The target is the branched-chain amino acid ABC transporter substrate-binding protein from Clostridium.

Target sequence: MAVSDKDKIDSIGTDSGFGNIILTIDDDLSWRNEYDHLNILQDKINSYLEFIDNGELYKNYPDAEGKRIEILINFKNGITPKCQAYLNRVRNKLIILGINVVYNIED

Starting antibody Fv, with VH and VL each numbered sequentially: VH: QVQLVQSGAEVKKPGASVKVSCKASGYTSRLPLDHWVRQAPGQGLEWMGYILPSYGITKYNEKFKGKATMTSDTSASTAYMELSSLRSDDTAVYYCARSDLIGGVGLLYWGQGTTVTVSS VL: DIVMTQSPSTLSASVGDRVTITCKASQSIGYVLAWYQQKPGKAPKLLISDADILESGVPSRFSGSGSGTEFTLTISSLQPDDFATYFCQQDHSLPLTFGQGTKLEIK

Here is the predicted structure of the unmutated complex.
């Protein structure tokens, strides 16, 4: 039930402000194998994008229609400089599609 | 495995047009970027642009705006690149290449290249 | 446009040699750099992504390093199959740009 489970959306919610749809990834992996971790994260983000693009989001959450979409990644074990650079690149590519990407680091 | 197969070599006169095709087969990413890259004889590689077919988004290298037109037919898994008003300095090998929209840095899959020769 | 400058342009070496090819970016590109190998009459082959991540199936004698503006590709012990032209490429900003190439020739 986390980033390594690529066929699942870990959680879906709305923010209290403008009603954006928040699709959350729970990333509980260590950075001991950075390459594998980045590949797993990439696969998870791809699954989220497919969930949006194929309309499954709107079937499961009809109230999402017309709302902005944000993918939020919660890192339990911090972030590496390479992951930060990767997510910056992903954000820049997805923002033109109306999808924002942000992350938090848990204590 | 992903395979990109391009249309065959073309010999054209100046002022003509050419349309190169690139058919993808095998396992593909969910949101691919279809790139075009040119290599003039004995020269390096030059990125021409990409298309994201799912969203109809095209990004051109400014150098090739007005010269190249990139399109796709998603039902046929085929990308196209058309060159207009051909000149002798358009003689090159033209590659299609594919990356994932959110993948790692670099173009992982390449077509075999299409040689376009422009001579009078 | 970000200019990618490779050195040397041509490198003569023998089987068994350790070689290093350098790529410099005209501005910082973080880790957003790839290396390719190209043999005559063939398409380029991706060797290294994200500055130092070896692609699947690429021999371990290849390695990459660097960040920001200066990057290196190293072949620890040249094999006959390694005589080719090598290109770096940035994906930090559009347009994507390649280095001019380094031709690795048998001595």
């Amino acid at each position: 039930m986390a980033v390594s489970d690529k066929d699942k959306i870990d959680s879906i919610g709305t923010d209290s402000g403008f009603g954006n749809i928040i699709l959350t990834i729970d990333d509980d992996l260590s950075w001991r194998n950075e390459y594998d971790h980045l590949n797993i994260l990439q696969d998870k983000i791809n699954s989220y994008l497919e969930f949006i693009d194929n309309g499954e989001l709107y079937k499961n959450y009809p109230d999402a229609e017309g709302k902005r979409i944000e993918i939020l990644i919660n890192f339990k074990n911090g972030i590496t400089p390479k992951c930060q650079a990767y997510l910056n690149r992903v954000r820049n590519k997805l923002i033109i599609l109306g999808i924002n990407v942000v992350y938090n680091i848990e204590d | 495995q992903v395979q990109l197969v391009q249309s065959g070599a073309e010999v054209k006169k100046p002022g003509a047009s050419v349309k190169v095709s690139c058919k993808a087969s095998g396992y593909t990413s969910r949101l691919p970027l279809d790139h075009w890259v040119r290599q003039a004889p004995g020269q390096g590689l030059e990125w021409m642009g990409y298309i994201l077919p799912s969203y109809g988004i095209t990004k051109y290298n400014e150098k090739f705006k007005g010269k190249a037109t990139m399109t796709s037919d998603t039902s046929a898994s085929t990308a196209y690149m058309e060159l207009s008003s051909l000149r002798s300095d358009d003689t090159a090998v033209y590659y299609c290449a594919r990356s994932d929209l959110i993948g790692g840095v670099g173009l992982l899959y390449w077509g075999q290249g299409t040689t376009v020769t422009v001579s009078s | 446009d970000i200019v990618m400058t490779q050195s040397p342009s041509t490198l003569s070496a023998s089987v068994g040699d350790r070689v290093t090819i350098t790529c410099k970016a005209s501005q910082s590109i973080g880790y957003v750099l790839a290396w390719y190998q190209q043999k005559p009459g063939k398409a380029p082959k991706l060797l290294i992504s994200d500055a130092d991540i070896l692609e699947s199936g690429v021999p371990s004698r290849f390695s990459g390093s660097g960040s920001g503006t200066e990057f290196t590709l190293t072949i620890s012990s040249l094999q006959p199959d390694d005589f080719a032209t090598y290109f770096c490429q940035q994906d930090h900003s559009l347009p994507l740009t390649f280095g001019q190439g380094t031709k690795l020739e048998i001595k």

Every structure here, and every gain, loss or lack of change, is a computed estimate rather than a measurement.

## Design 1: VH L107F

The first mutation, VH L107F in CDR-H3, is predicted to be tolerated, with no real change from the starting design. Neither leucine nor phenylalanine makes a lasting contact with the target here, so the larger ring presumably has nothing to work with. The starting design remains the template, the best design so far and the one that receives the next mutation.

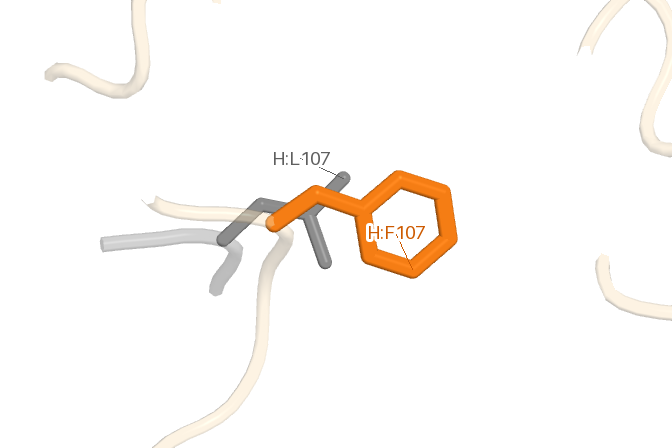
VH L107F, with the old side chain in gray and the new one in orange; target residues, otherwise blue, are too distant to appear. The close-ups each come from a single predicted structure, whose polar contacts are dashed; a bond that most other predictions lack is treated as absent in the text.

## Design 2: VH L31F

VH L31F, in CDR-H1, is strongly favored by the calculation. The leucine rests against only L49 on a target helix, while phenylalanine keeps that contact and extends to E50 and D53. Even acidic residues have carbon stems that a flat ring can lie against, and this wider coverage probably explains the gain. This design becomes the template.

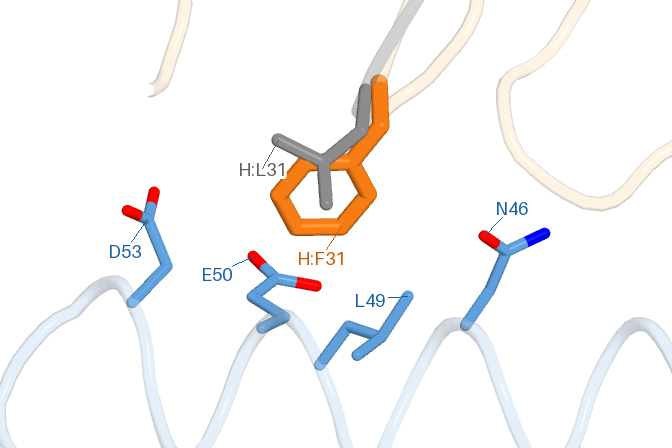
VH L31F beside target N46, L49, E50 and D53.

## Design 3: VH G103L

For VH G103L in CDR-H3, the predicted effect is negative. The glycine backbone hydrogen bonds to target R89. Leucine gives up that bond for contact with target Q42, and the salt bridge from VL D91 to R89 also disappears. The new packing seems too little to repay those polar losses, and the template keeps its glycine.

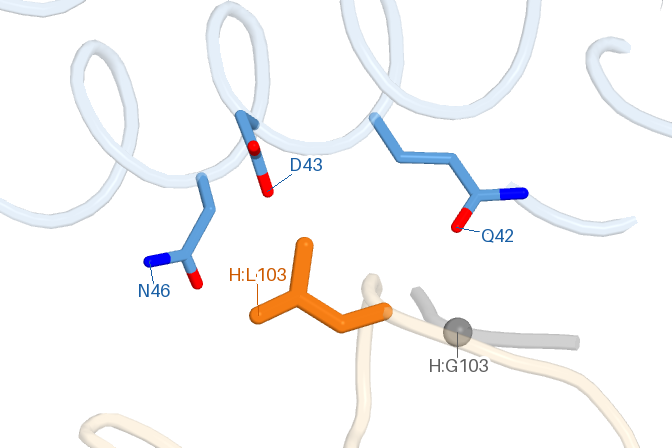
VH G103L with target Q42, D43 and N46.

## Design 4: VH I102Y

Next door, VH I102Y is predicted to be highly damaging. Isoleucine nestles among target Q42, I45, N46, L49, V90 and L94, with a backbone hydrogen bond to Y86. Tyrosine keeps that bond and adds one to N46, but its packing shrinks to N46 and L49. Target R89 also switches its salt bridge from VL D91 to VL D50.

A long, polar-tipped ring likely fits this largely hydrophobic pocket less well than a compact, branched side chain. The mutation is dropped.

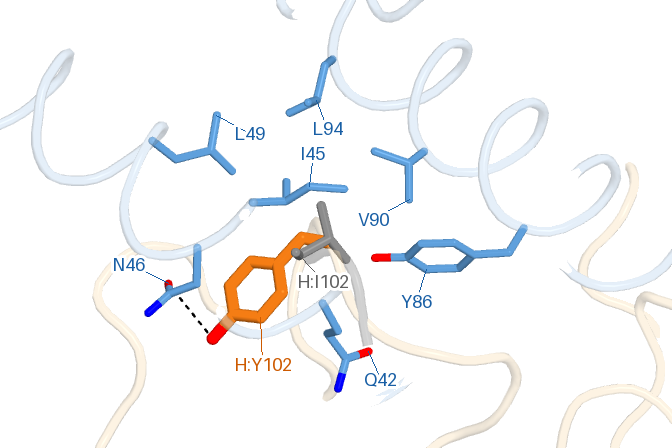
VH I102Y among target Q42, I45, N46, L49, Y86, V90 and L94.

## Design 5: VL V32D

The calculation favors VL V32D, in CDR-L1. Valine simply leans against target R89, whereas aspartate keeps the contact and forms a salt bridge with it. The surroundings adjust: VL D50 gains a salt bridge to R89 and a backbone hydrogen bond to target K82, while R89 loses its bonds to VL D91 and the VH G103 backbone.

Putting a negative charge directly beside the arginine is the likely benefit. VL D32 joins VH F31 in the template.

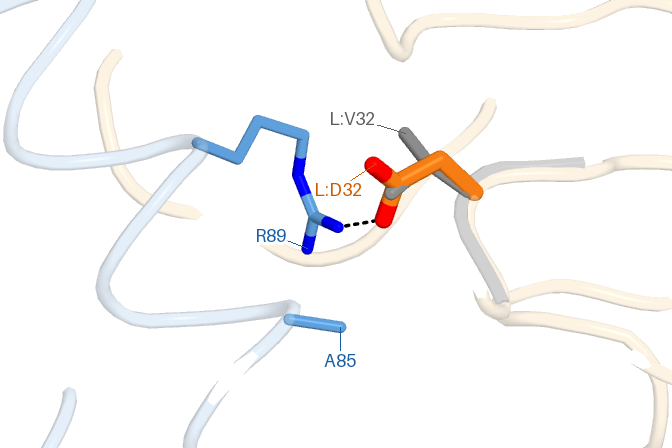
VL V32D next to target A85 and R89.

## Design 6: VH G103Y

Back in CDR-H3, VH G103Y is predicted to be advantageous. In the current template, glycine only grazes target Q42, Y86 and R89. Tyrosine lies along Q42, D43 and N46 and hydrogen bonds to D43, apparently making use of a stretch of helix that glycine cannot cover.

Other contacts move too. VH R30 gains a salt bridge to target D53, VH F31 reaches N46, and VH D100 makes a backbone hydrogen bond to K93. The losses include VH I102's contact with target V90 and VL D91's salt bridge to K93. The tyrosine is carried forward.

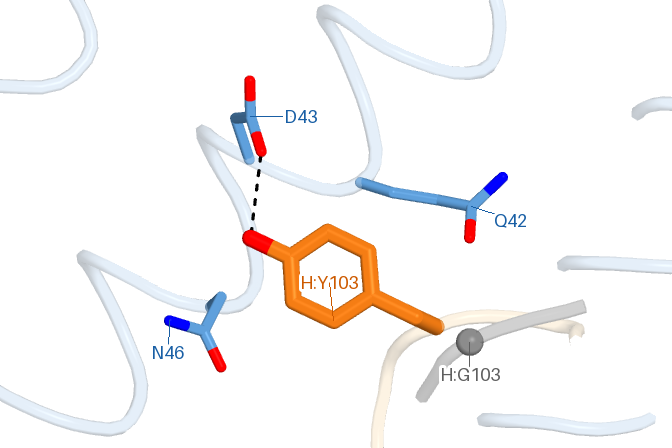
VH G103Y alongside target Q42, D43 and N46.

## Design 7: VH D100R

VH D100R reverses a charge in CDR-H3, and the predicted effect is strongly negative. The backbone hydrogen bond to target K93 is gone, arginine finds no stable partner, and the antibody sits differently on the target. A positive charge may be unwelcome near target K93 and R89, though the altered placement makes a single cause hard to assign. The template keeps aspartate.

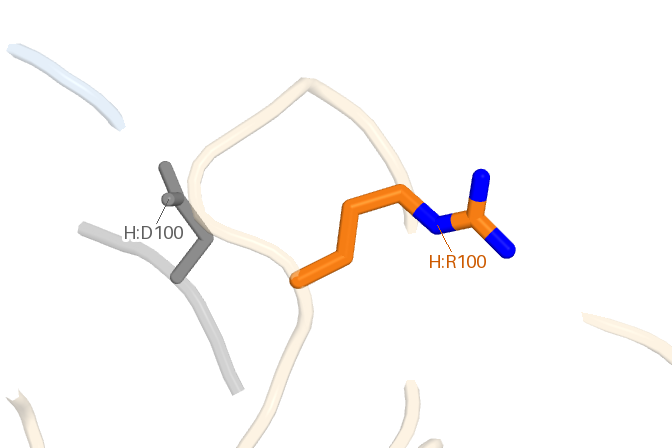
VH D100R, with the old binder overlaid on the new pose and no target residue near enough to draw.

## Design 8: VH Y55F

Removing a hydroxyl in CDR-H2 with VH Y55F has an essentially neutral predicted effect. Phenylalanine cannot make tyrosine's hydrogen bond to target D53, but it still lies against D53 and L97, suggesting that the hydroxyl is dispensable.

Elsewhere, CDR-H3 loses backbone hydrogen bonds to target K93 and Q42, while VH V105 regains contact with R89 and VL D91 its salt bridge to K93. With no net gain, the template is unchanged.

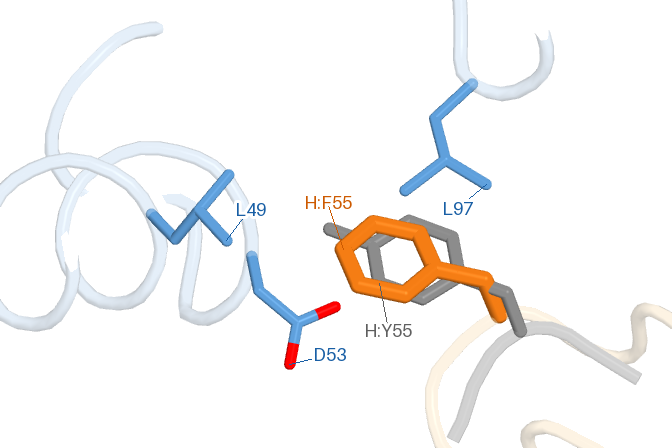
VH Y55F near target L49, D53 and L97.

## Design 9: VH Y55R

At the same position, VH Y55R is disfavored by the calculation. Arginine forms a salt bridge with target D53 and still touches L97, but the ring's packing against D53 is lost, as is VH I57's contact with L97. A charge pair that competes with water may be a poor exchange for a rigid aromatic surface. Tyrosine stays.

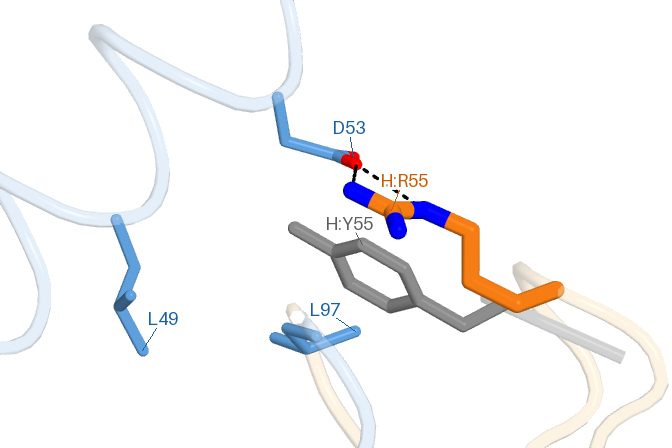
VH Y55R with target L49, D53 and L97.

## Design 10: VH L101W

A large negative effect is predicted for VH L101W in CDR-H3. Tryptophan retains leucine's contacts with target K93 and L94, including the backbone hydrogen bond to K93, and even reaches L97. However, the antibody shifts, pulling VH F31 off target E50 and D53 and VH I57 off L97. The bulky ring seems to make room for itself at its neighbors' expense, and it is not kept.

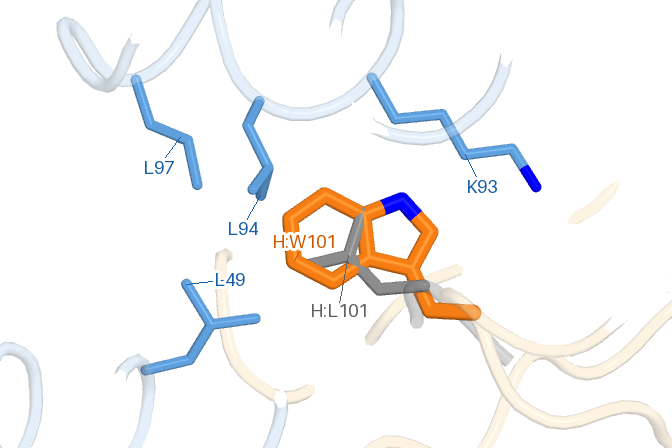
VH L101W against target L49, K93, L94 and L97.

## Design 11: VL I53E

VL I53E, in CDR-L2, is predicted to be tolerated without bringing an advantage. Glutamate preserves isoleucine's contact with target Y35 and adds a salt bridge to K82. That lysine already pairs with VL D52, which may be why another acid adds so little. The template stays as it is.

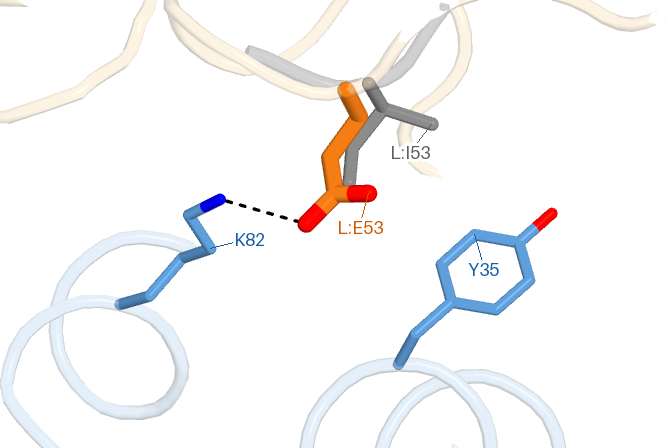
VL I53E beside target Y35 and K82.

## Design 12: VH L33Y

The calculation disfavors VH L33Y in CDR-H1. Both side chains only brush target K93. That lysine loses its backbone hydrogen bonds with VH D100 and L101 and gains a salt bridge to VL D91, but the same exchange accompanies the neutral VH Y55F. The contacts therefore do not explain the result well. Leucine is retained.

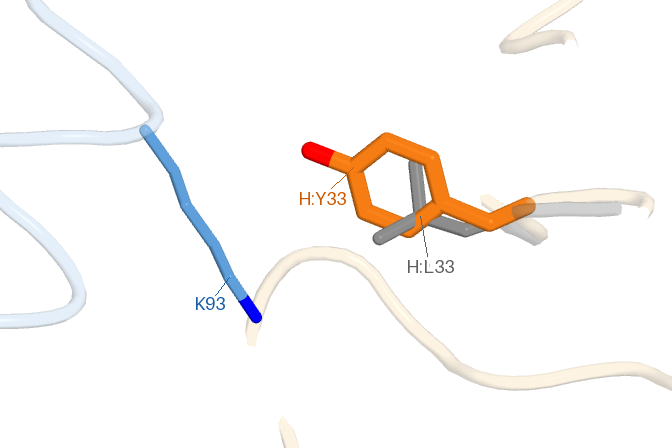
VH L33Y near target K93.

## Design 13: VH L52W

In CDR-H2, VH L52W is predicted to be damaging. Leucine touches target L97, and tryptophan spreads over both I96 and L97. Meanwhile VH I57 loses L97, VH Y55 stops packing against target D53, and VH D100 loses its backbone bond to K93. The extra bulk probably crowds a patch that the loop already covers, and the mutation is set aside.

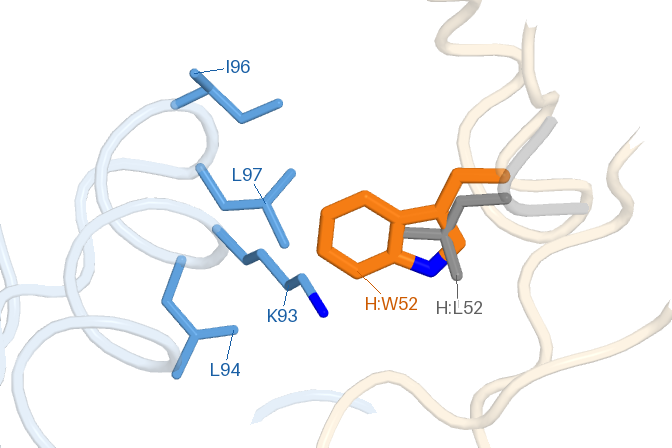
VH L52W with target K93, L94, I96 and L97.

## Design 14: VH I102F

VH I102F, in CDR-H3, is strongly disfavored by the calculation. Phenylalanine meets target L49, V90 and L94, but gives up isoleucine's contacts with Q42, I45 and N46 and the backbone hydrogen bond to Y86. VH F31 also slips off target N46 and E50.

Since tyrosine fares similarly on an earlier template, the trouble appears to be the ring's shape and size, with or without a hydroxyl. Isoleucine remains.

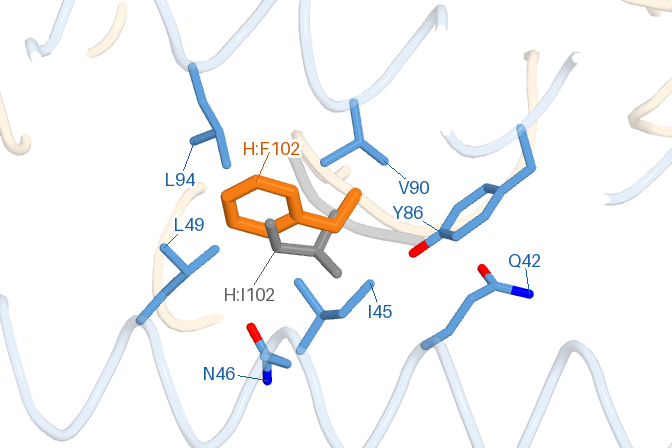
VH I102F among target Q42, I45, N46, L49, Y86, V90 and L94.

## Design 15: VH Y55L

The predicted effect of VH Y55L in CDR-H2 is negative. Leucine loses the hydrogen bond to target D53 while still touching D53 and L97, just as the tolerated phenylalanine does. One difference is that VH L52 now loses contact with L97. Taken together, the substitutions here suggest that an aromatic ring fills this site better than a branched or flexible chain. The template keeps tyrosine.

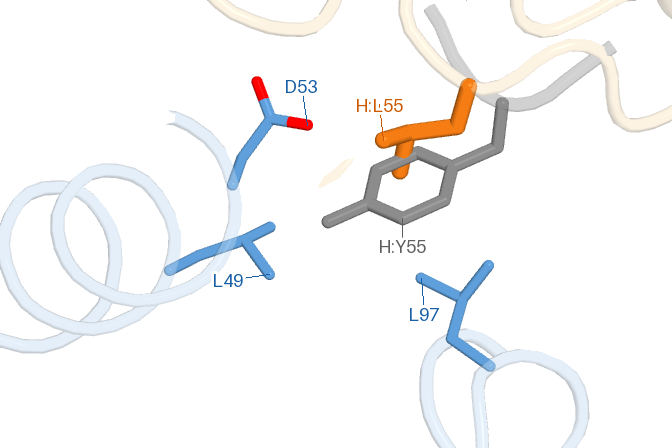
VH Y55L beside target L49, D53 and L97.

## Design 16: VH L101D

Introducing an acid into CDR-H3 with VH L101D is predicted to be severely damaging. Leucine sits against target K93 and L94. Aspartate, rather than pairing with the lysine, leaves both and hydrogen bonds to Q42. Its loop neighbors find new contacts, but VH F31 loses target E50 and VH Y55 its packing against D53. The site likely needs a nonpolar side chain to seat the loop, and the mutation is discarded.

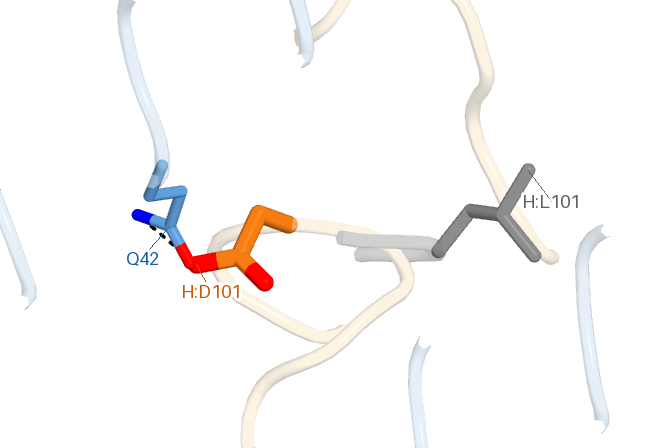
VH L101D and target Q42, with the old binder overlaid on the new pose.

## Design 17: VH Y103S

Shrinking a CDR-H3 side chain with VH Y103S is disfavored by the calculation. Tyrosine covers target Q42, D43 and N46 and hydrogen bonds to D43, whereas serine only skims Q42, Y86 and R89, much as glycine does. VH F31 also loses target N46. Serine has a hydroxyl too, but seemingly lacks the reach and surface to cover this helix, so tyrosine is kept.

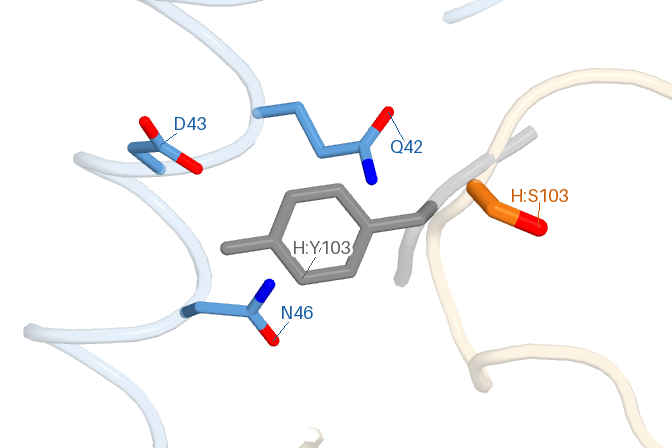
VH Y103S with target Q42, D43 and N46.

## Design 18: VH Y103F

VH Y103F is predicted to be tolerated, coming out about level with the template. Phenylalanine still lies along target Q42, D43 and N46, although the hydrogen bond to D43 goes, as does VH D100's backbone bond to target K93. This points to the ring as the main source of tyrosine's benefit. The template is unchanged.

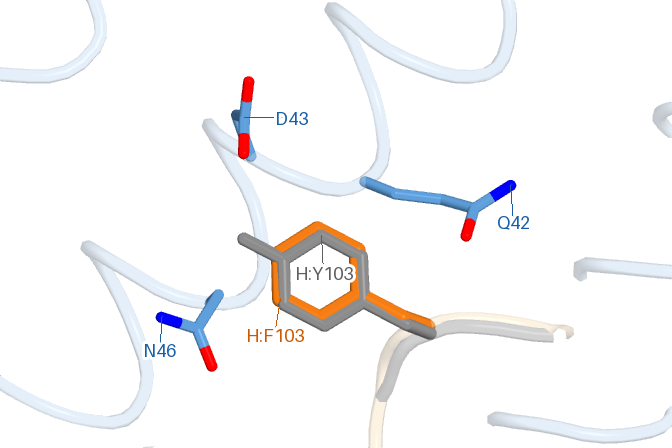
VH Y103F alongside target Q42, D43 and N46.

## What this target wants

The best design overall is design 6, which carries VH L31F, VL V32D and VH G103Y. The calculation strongly favors it over the start, and its interface is predicted with confidence.

Final sequence: VH: QVQLVQSGAEVKKPGASVKVSCKASGYTSRFPLDHWVRQAPGQGLEWMGYILPSYGITKYNEKFKGKATMTSDTSASTAYMELSSLRSDDTAVYYCARSDLIYGVGLLYWGQGTTVTVSS VL: DIVMTQSPSTLSASVGDRVTITCKASQSIGYDLAWYQQKPGKAPKLLISDADILESGVPSRFSGSGSGTEFTLTISSLQPDDFATYFCQQDHSLPLTFGQGTKLEIK

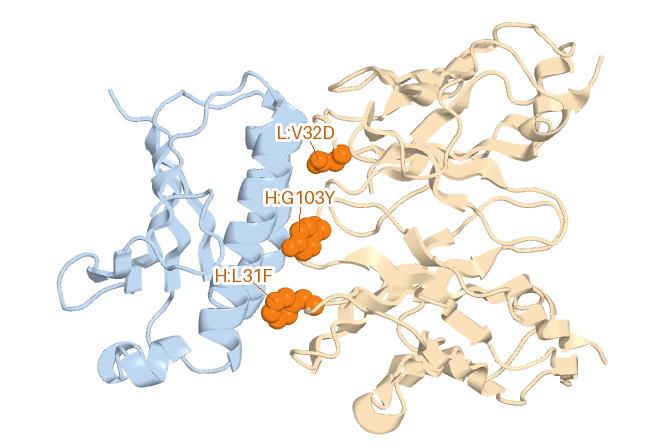
The final complex, with the target in pale blue, the binder in pale orange, and the side chains from VH L31F, VH G103Y and VL V32D as orange spheres.

The predictions favor a core of medium-sized aliphatic side chains in CDR-H3. VH I102 fits between the target's helices, among I45, L49 and L94, and VH L101 rests on K93 and L94. Around that core, they favor aromatic rings against the helical surface: VH F31 over target N46, L49, E50 and D53, VH Y103 over Q42, D43 and N46, and VH Y55 over D53 and L97. At the latter two positions, phenylalanine does about as well as tyrosine.

On the VL side, the preference is for acids facing the target's basic residues, especially VL D32 beside R89. VL D50 also pairs with R89 and VL D52 with K82, but a further acid at VL 53 brings no predicted gain.

The calculations argue most strongly against aromatic rings at VH 102, tryptophan or aspartate at VH 101, and arginine at VH 100. They also disfavor tryptophan at VH 52, tyrosine at VH 33, and the nonaromatic replacements tried at VH 55 and VH 103. An added hydrogen bond or salt bridge is no guarantee of improvement: the favored mutations suit the local surface while leaving the aliphatic core seated.